Recognition of ribosomal protein L6 by a helical minibinder

The target was 50S ribosomal protein L6 from Planctomycetota: MSRVGSKPVTVPAGVSVSITGRTVTVEKGGSRLQMEHRPEVTVQWNESDRTIACTIPEDKTGERQYRAYWGLTRSLIQNMVVGVTEGYMKRLEVVGSGWSPQLQGNKLVLNVGYCDPVIMPIPAGLDVQVERQIITIKGADKQAVGHFAASARAKRKPEPYKGKGVKYVDEQIIRKQGKAVVGR

The starting binder had 65 residues: SEDEEDEEAIAEAYAQYREMMIVAREAGDPEFAYQAYQWFYGTQQDVEARREIREQRRARRRRHQ

Predicted starting complex, target first:
């Protein structure tokens, strides 16, 4: 873990980095993320190299607590940089005759065989799009994207024998499908 | 193999996560525990999604045999 923490985070051009006290902010365009780091870790923005360096006192590199804080801090900052530049994405497919996803305002609506549609409010910061049977979920916050996708899938997980359900998308299949197809 | 790579990645992340949770408990630091959980959860969800896609590919091949 200490070796991971010692590697600087490279920040692409166009990303703004601000460190005020123990708060690290990264921003590009309309995407902005921030975190408060532990006081045991020193976080420095080097504008000339465009790197964020995380360090701990040299005499503490043998201590489990400091190494853990060090490694997590670097990892979270790296996730924020990726989030504001490339972003995070998950795709789902609703499989079943007569089943469908829809967008209604700020809500994802799943018609997946229950008496009433399943309604999922879309959290701020997530961009959810629906095309035919495909749900695309994007955002800068890695955990938020993953959580929303996992939650949608959990509303109707695919059953082994029927193949109906909400499932993660195989990208190779999307390019060729013009219709919903139940695998198996 | 992608399955081996995913298993190695999750095992490494889980080992780090366990160390962080021990540290959080010993320090009485629930905020650090929550940050560690969120980081690990994101990794776990990525692996679960890739694993499901691979299972779909294998299932399609079995139908053609």

The site had two main regions. In one, the target's Ala68, Tyr69, Leu72 and Leu76 offered a largely nonpolar surface bordered by Arg38, Arg64 and Gln65, which both binder helices approached. In the other, the binder's second helix ran past the target's Lys90, Lys142, His147 and Arg153 to the segment from Lys167 to Asp170. All structures and binding outcomes here were computed, and none was measured. The starting design served as the first lead, and every mutation was made in the binder.

1. Glutamine in place of Glu52, glutamate in place of Ile53 and lysine in place of Arg57 gave a large predicted loss. No reliable pose emerged. Glu52 had formed a salt bridge with the target's Arg153, which neutral glutamine cannot do. Ile53 had rested against the target's Asp170, where a new negative charge was plausibly unwelcome.

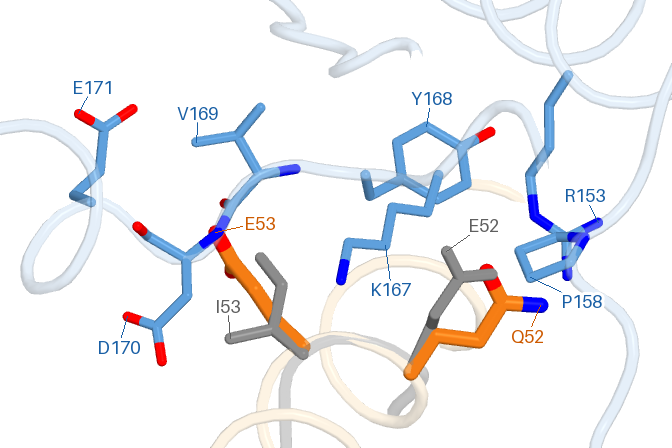
Gln52 and Glu53, overlaid on the earlier pose near the target's Arg153, Tyr168 and Asp170, with old side chains gray, new ones orange and target residues blue. Dashes in these pictures mark polar contacts in a single prediction; the text counts only contacts that most of the models share.

2. Arginine in place of Met20, with leucine in place of Gln38, was expected to reduce affinity. Arg20 still lay against the target's Leu72, and Leu38 made closer contact with its Gln143, so the contacts did not explain the result. Placing a charge against leucine may have been costly.

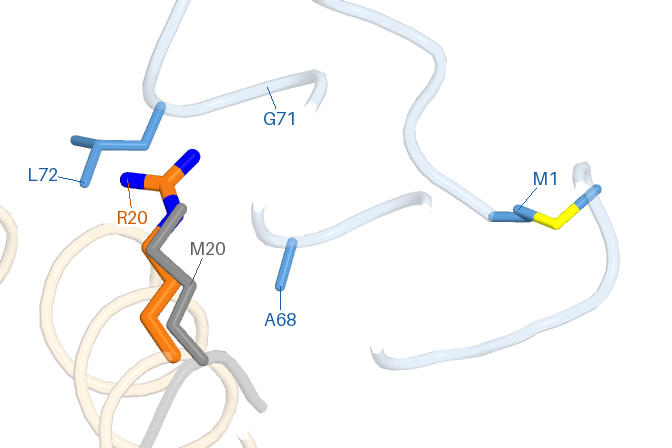
Arginine in place of Met20, with the target's Ala68 and Leu72.

3. Isoleucine in place of Gln16, tryptophan in place of Phe32 and leucine in place of Glu52 were predicted to diminish binding sharply. The variant could not be placed with confidence. Phe32 had fitted against the target's Ala68, Tyr69 and Leu72, where a larger ring might be crowded, and the charge at position 52 was again missing.

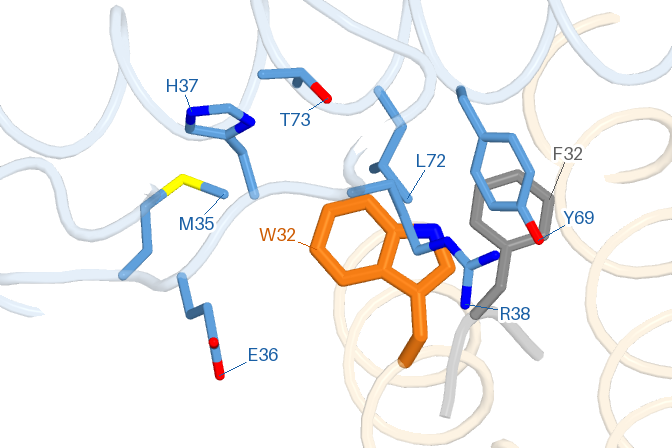
Tryptophan in place of Phe32, with the target's Arg38, Tyr69 and Leu72.

4. A large predicted loss followed phenylalanine in place of Trp39 and methionine in place of Ile53. The smaller ring retained the target's Leu72 and Ser75 but no longer reached Leu76, while Met53 lost the target's Tyr168. The binder's Arg60 also left the target's Asp170 and Ile173. Both mutations preserved nonpolar character, suggesting that shape mattered too.

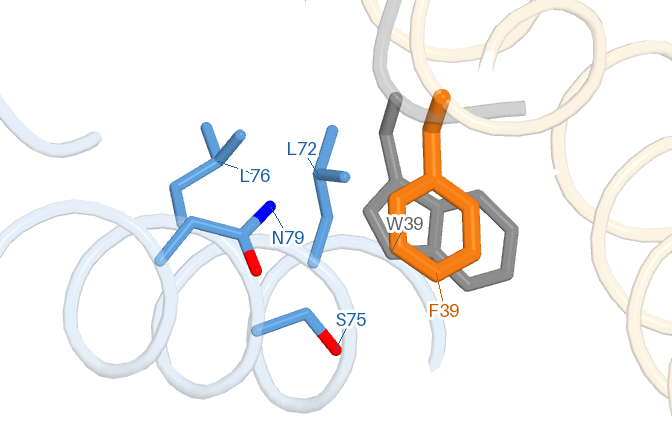
Phenylalanine in place of Trp39, with the target's Leu72, Ser75 and Leu76.

5. Valine in place of Gln16 and threonine in place of Tyr41 left predicted affinity about the same. Contacts with the target's Met1 and His147 disappeared, as did those of the binder's Arg60. They may have been dispensable, or offset as the binder's Glu48 paired with the target's Arg153 and its Gln38 met the target's Gln143. The current lead was retained.

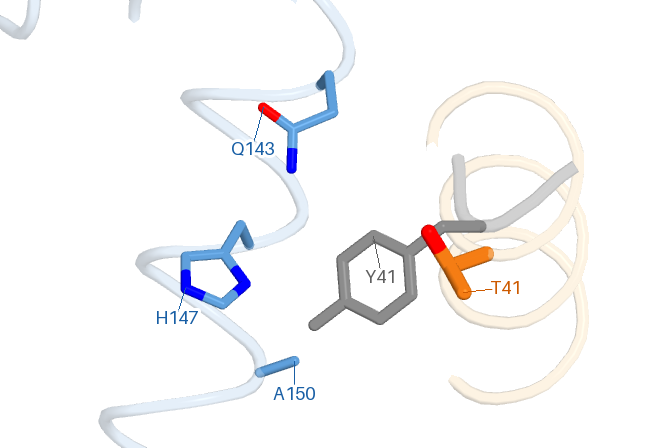
Threonine in place of Tyr41, with the target's Gln143 and His147.

6. Histidine in place of Gln45, with arginine in place of Glu52, was expected to reduce affinity greatly. The pose became uncertain. Gln45 had only grazed the target, whereas Glu52 had been flanked by the target's Arg153 and Lys167, making charge repulsion a likely cause. All three variants lacking Glu52 had now fared badly, though each carried other mutations.

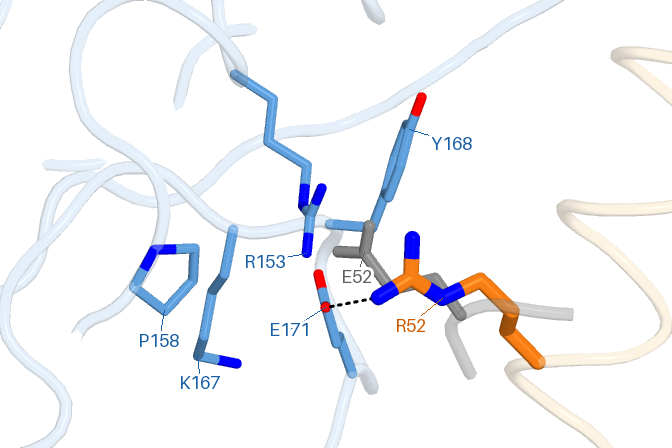
Arginine in place of Glu52, with the target's Arg153, Lys167 and Tyr168.

7. Serine in place of Val23, arginine in place of Phe32 and glutamine in place of Asp46 brought a steep predicted loss. No dependable arrangement was found. Two nonpolar side chains that had covered the target's Ala68 became polar, and the charge that had paired with its Lys90 and Lys142 was removed. Any of these could have contributed.

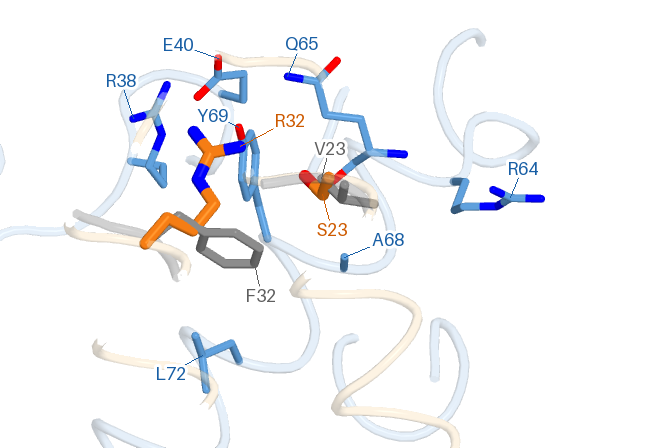
Ser23 and Arg32, overlaid on the earlier pose near the target's Arg64, Ala68, Tyr69 and Leu72.

8. With alanine in place of Phe32 and methionine in place of Ala49, binding was predicted to diminish. Ala32 only brushed the target's Arg38 and Tyr69. Met49 added contact with the target's Lys90, and the binder's Met20 reached the target's Tyr69, but these apparently could not replace the aromatic ring.

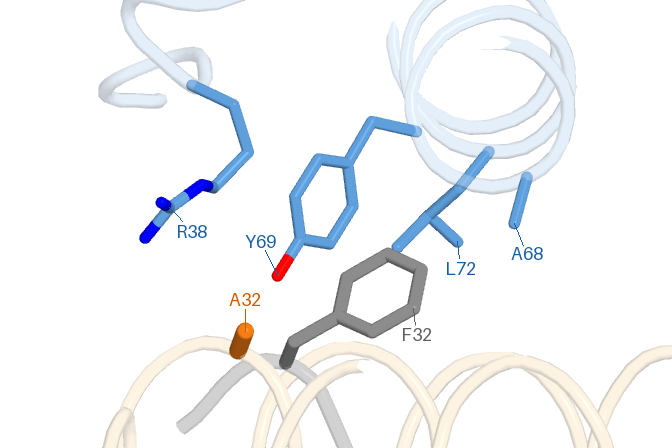
Alanine in place of Phe32, with the target's Ala68, Tyr69 and Leu72.

9. Glutamine in place of Asp46, tyrosine in place of Arg57 and aspartate in place of Arg63 produced a predicted loss. Gln46 gave up the salt bridges to the target's Lys90 and Lys142, and Tyr57 gave up the one to its Asp170. Position 63 made no lasting contact in either form, so the broken ion pairs were the likelier explanation.

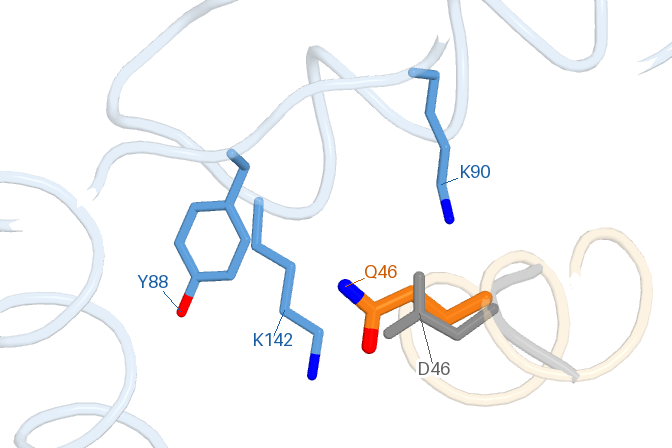
Glutamine in place of Asp46, with the target's Lys90 and Lys142.

10. Reduced affinity was expected for tryptophan in place of Val23 and lysine in place of Arg57. Trp23 hydrogen-bonded to the target's Tyr69 but left Ala68, perhaps being too bulky to sit as valine had. Lys57 kept the salt bridge to the target's Asp170 without arginine's packing, and the binder's Arg60 lost its contacts.

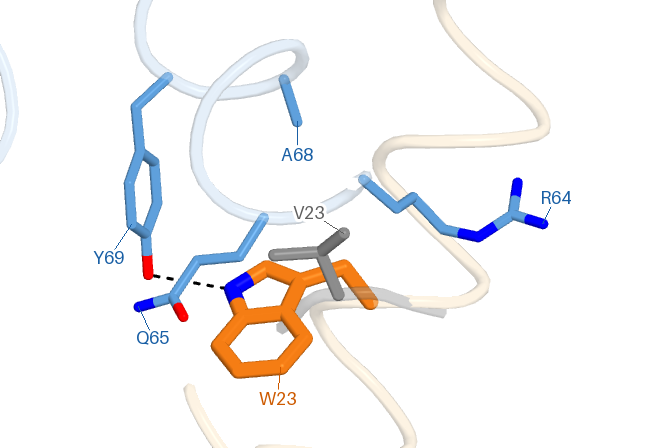
Tryptophan in place of Val23, with the target's Arg64, Gln65, Ala68 and Tyr69.

11. Glutamate in place of Gln16, glutamine in place of Ala27 and leucine in place of Gln45 were expected to enhance affinity. Two glancing contacts became fuller: Gln27 hydrogen-bonded to the target's Gln65, and Leu45 settled against its Gly146 and His147, where glycine leaves room for a nonpolar side chain. Glu16 scarcely met the target, and the binder's Asp29 lost a hydrogen bond to the target's Tyr69. This variant became the current lead.

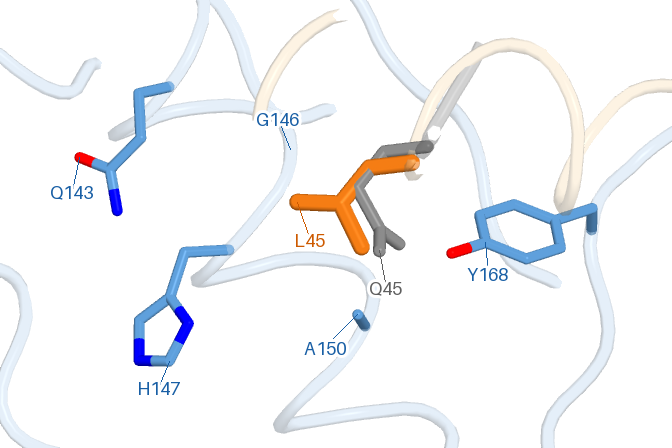
Leucine in place of Gln45, with the target's Gly146, His147 and Ala150.

12. Tyrosine in place of Glu26, with alanine in place of Gln27, was predicted to diminish binding. Ala27 still touched the target's Gln65 but could not hydrogen-bond through its side chain, and Tyr26 lost glutamate's faint contact with the target's Arg64. The binder's Asp29 regained its bond to the target's Tyr69, while Val23 lost contact with that ring. The result supported a role for Gln27 without isolating it.

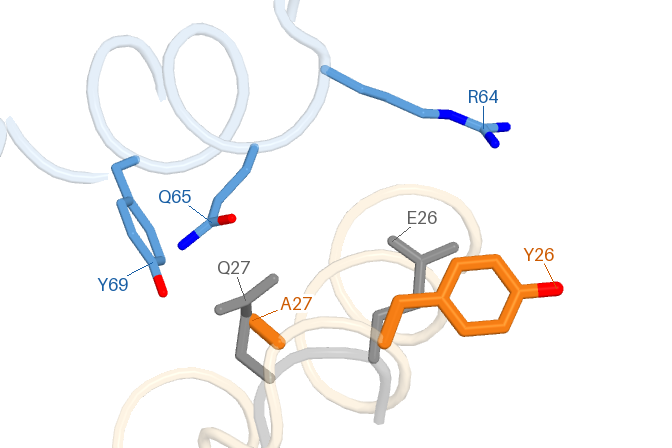
Alanine in place of Gln27 and tyrosine in place of Glu26, with the target's Arg64 and Gln65.

13. A predicted gain came with tyrosine in place of Met20 and arginine in place of Gln35. Tyr20 covered the target's Ala68 as well as Leu72, a surface plausibly suited to a broad ring. Arg35 left the target's Leu72, kept Leu76 and hydrogen-bonded to the backbone of its Glu36. The bond from the binder's Asp29 to the target's Tyr69 also returned. Both mutations were carried forward.

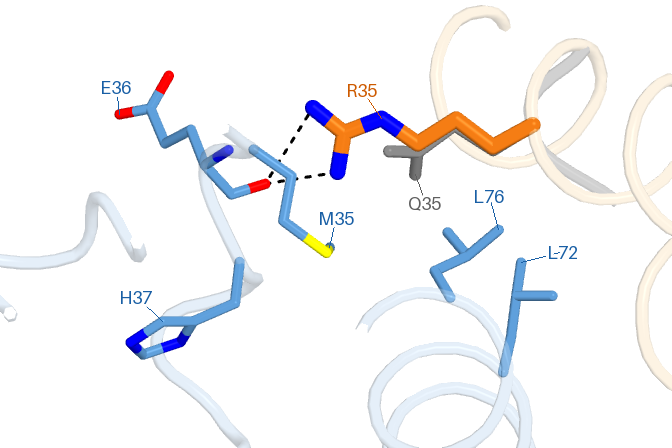
Arginine in place of Gln35, with the target's Glu36, Leu72 and Leu76.

14. Glutamate in place of Gln38 and valine in place of Thr43 were predicted to boost binding. Position 38 switched its hydrogen bond from the target's Gln143 to His147, whose bond to the binder's Tyr41 was lost. A carboxylate may have been the stronger acceptor. The binder's Leu45 also reached the target's Ala150. Val43 made no persistent contact, though an indirect effect remained possible. Both mutations joined the current lead.

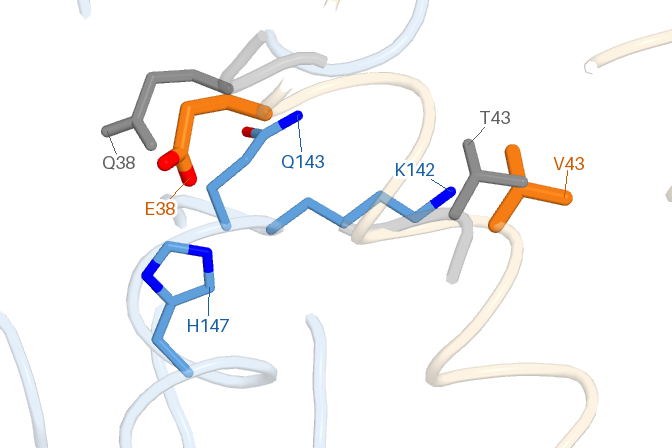
Glutamate in place of Gln38 and valine in place of Thr43, with the target's Lys142, Gln143 and His147.

15. Valine in place of Glu26 and aspartate in place of Ala36 were expected to reduce affinity severely. No trustworthy pose remained. The original residues had only skimmed the target's Arg64 and Leu72, respectively, so lost contacts explained little. Aspartate may have put a charge in a nonpolar space or destabilized its helix.

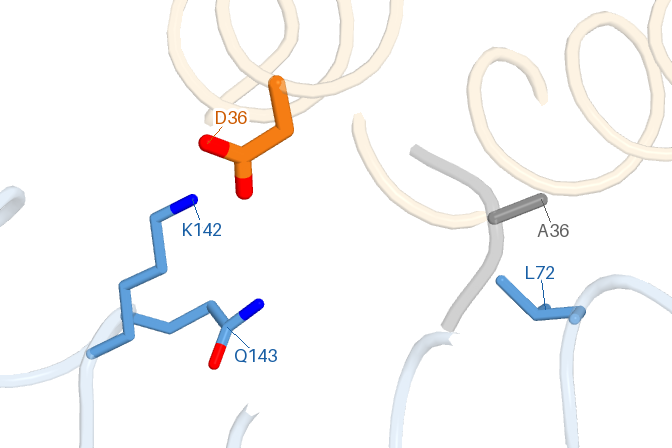
Aspartate in place of Ala36, overlaid on the earlier pose near the target's Leu72, Lys142 and Gln143.

16. Predicted binding was essentially unchanged by glutamate in place of both Asp3 and Pro30. Neither position engaged the target consistently before or after, and the current lead stood.

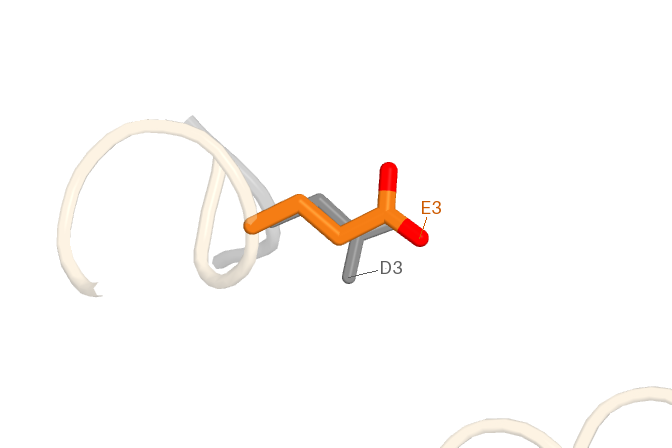
Glutamate in place of Asp3, with no target residue close enough to be drawn.

17. Alanine in place of Glu19, with tyrosine in place of Gln56, gave a predicted loss. Ala19 surrendered the salt bridge to the target's Arg64. Tyr56 leaned on the target's Val169, losing glutamine's contact with Lys167 and its hydrogen bond to the Tyr168 backbone. The new packing apparently did not repay these polar interactions.

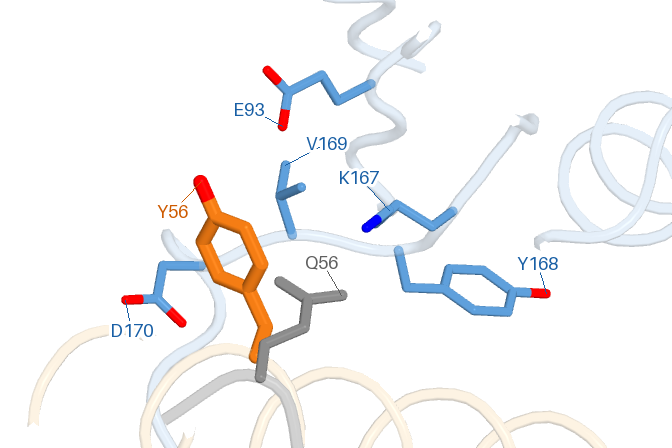
Tyrosine in place of Gln56, with the target's Lys167, Tyr168 and Val169.

Variant 14 was the best design, with a confidently modelled interface and a large predicted gain over the start. It carried Glu16, Tyr20, Gln27, Arg35, Glu38, Val43 and Leu45: SEDEEDEEAIAEAYAEYREYMIVAREQGDPEFAYRAYEWFYGVQLDVEARREIREQRRARRRRHQ

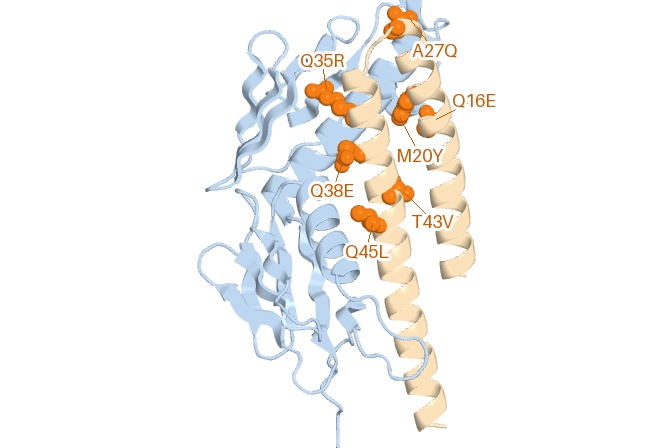
The final complex, with the target pale blue, the binder pale orange and side chains that differ from the start as orange spheres.

Because mutations came in groups, each position's share remained an inference. The predictions favored well-fitted nonpolar or aromatic side chains: the binder's Tyr20, Val23, Phe32 and Trp39 on the target's helix from Ala68 to Leu76, Leu45 beside the target's Gly146, and Ile53 against its Tyr168.

They also favored complementary charges, with the binder's Glu19 facing the target's Arg64, Asp46 facing Lys90 and Lys142, Glu52 facing Arg153, and Arg57 facing Asp170. Hydrogen bonds completed the preferred pattern, from the binder's Gln27 and Glu38 to the target's Gln65 and His147, and from the binder's Arg35 and Gln56 to the target's backbone.

The predictions argued against giving up the acid at binder position 46 or 52, introducing charge at 20, 32, 36 or 53, and resizing the side chains at 23, 32 or 39.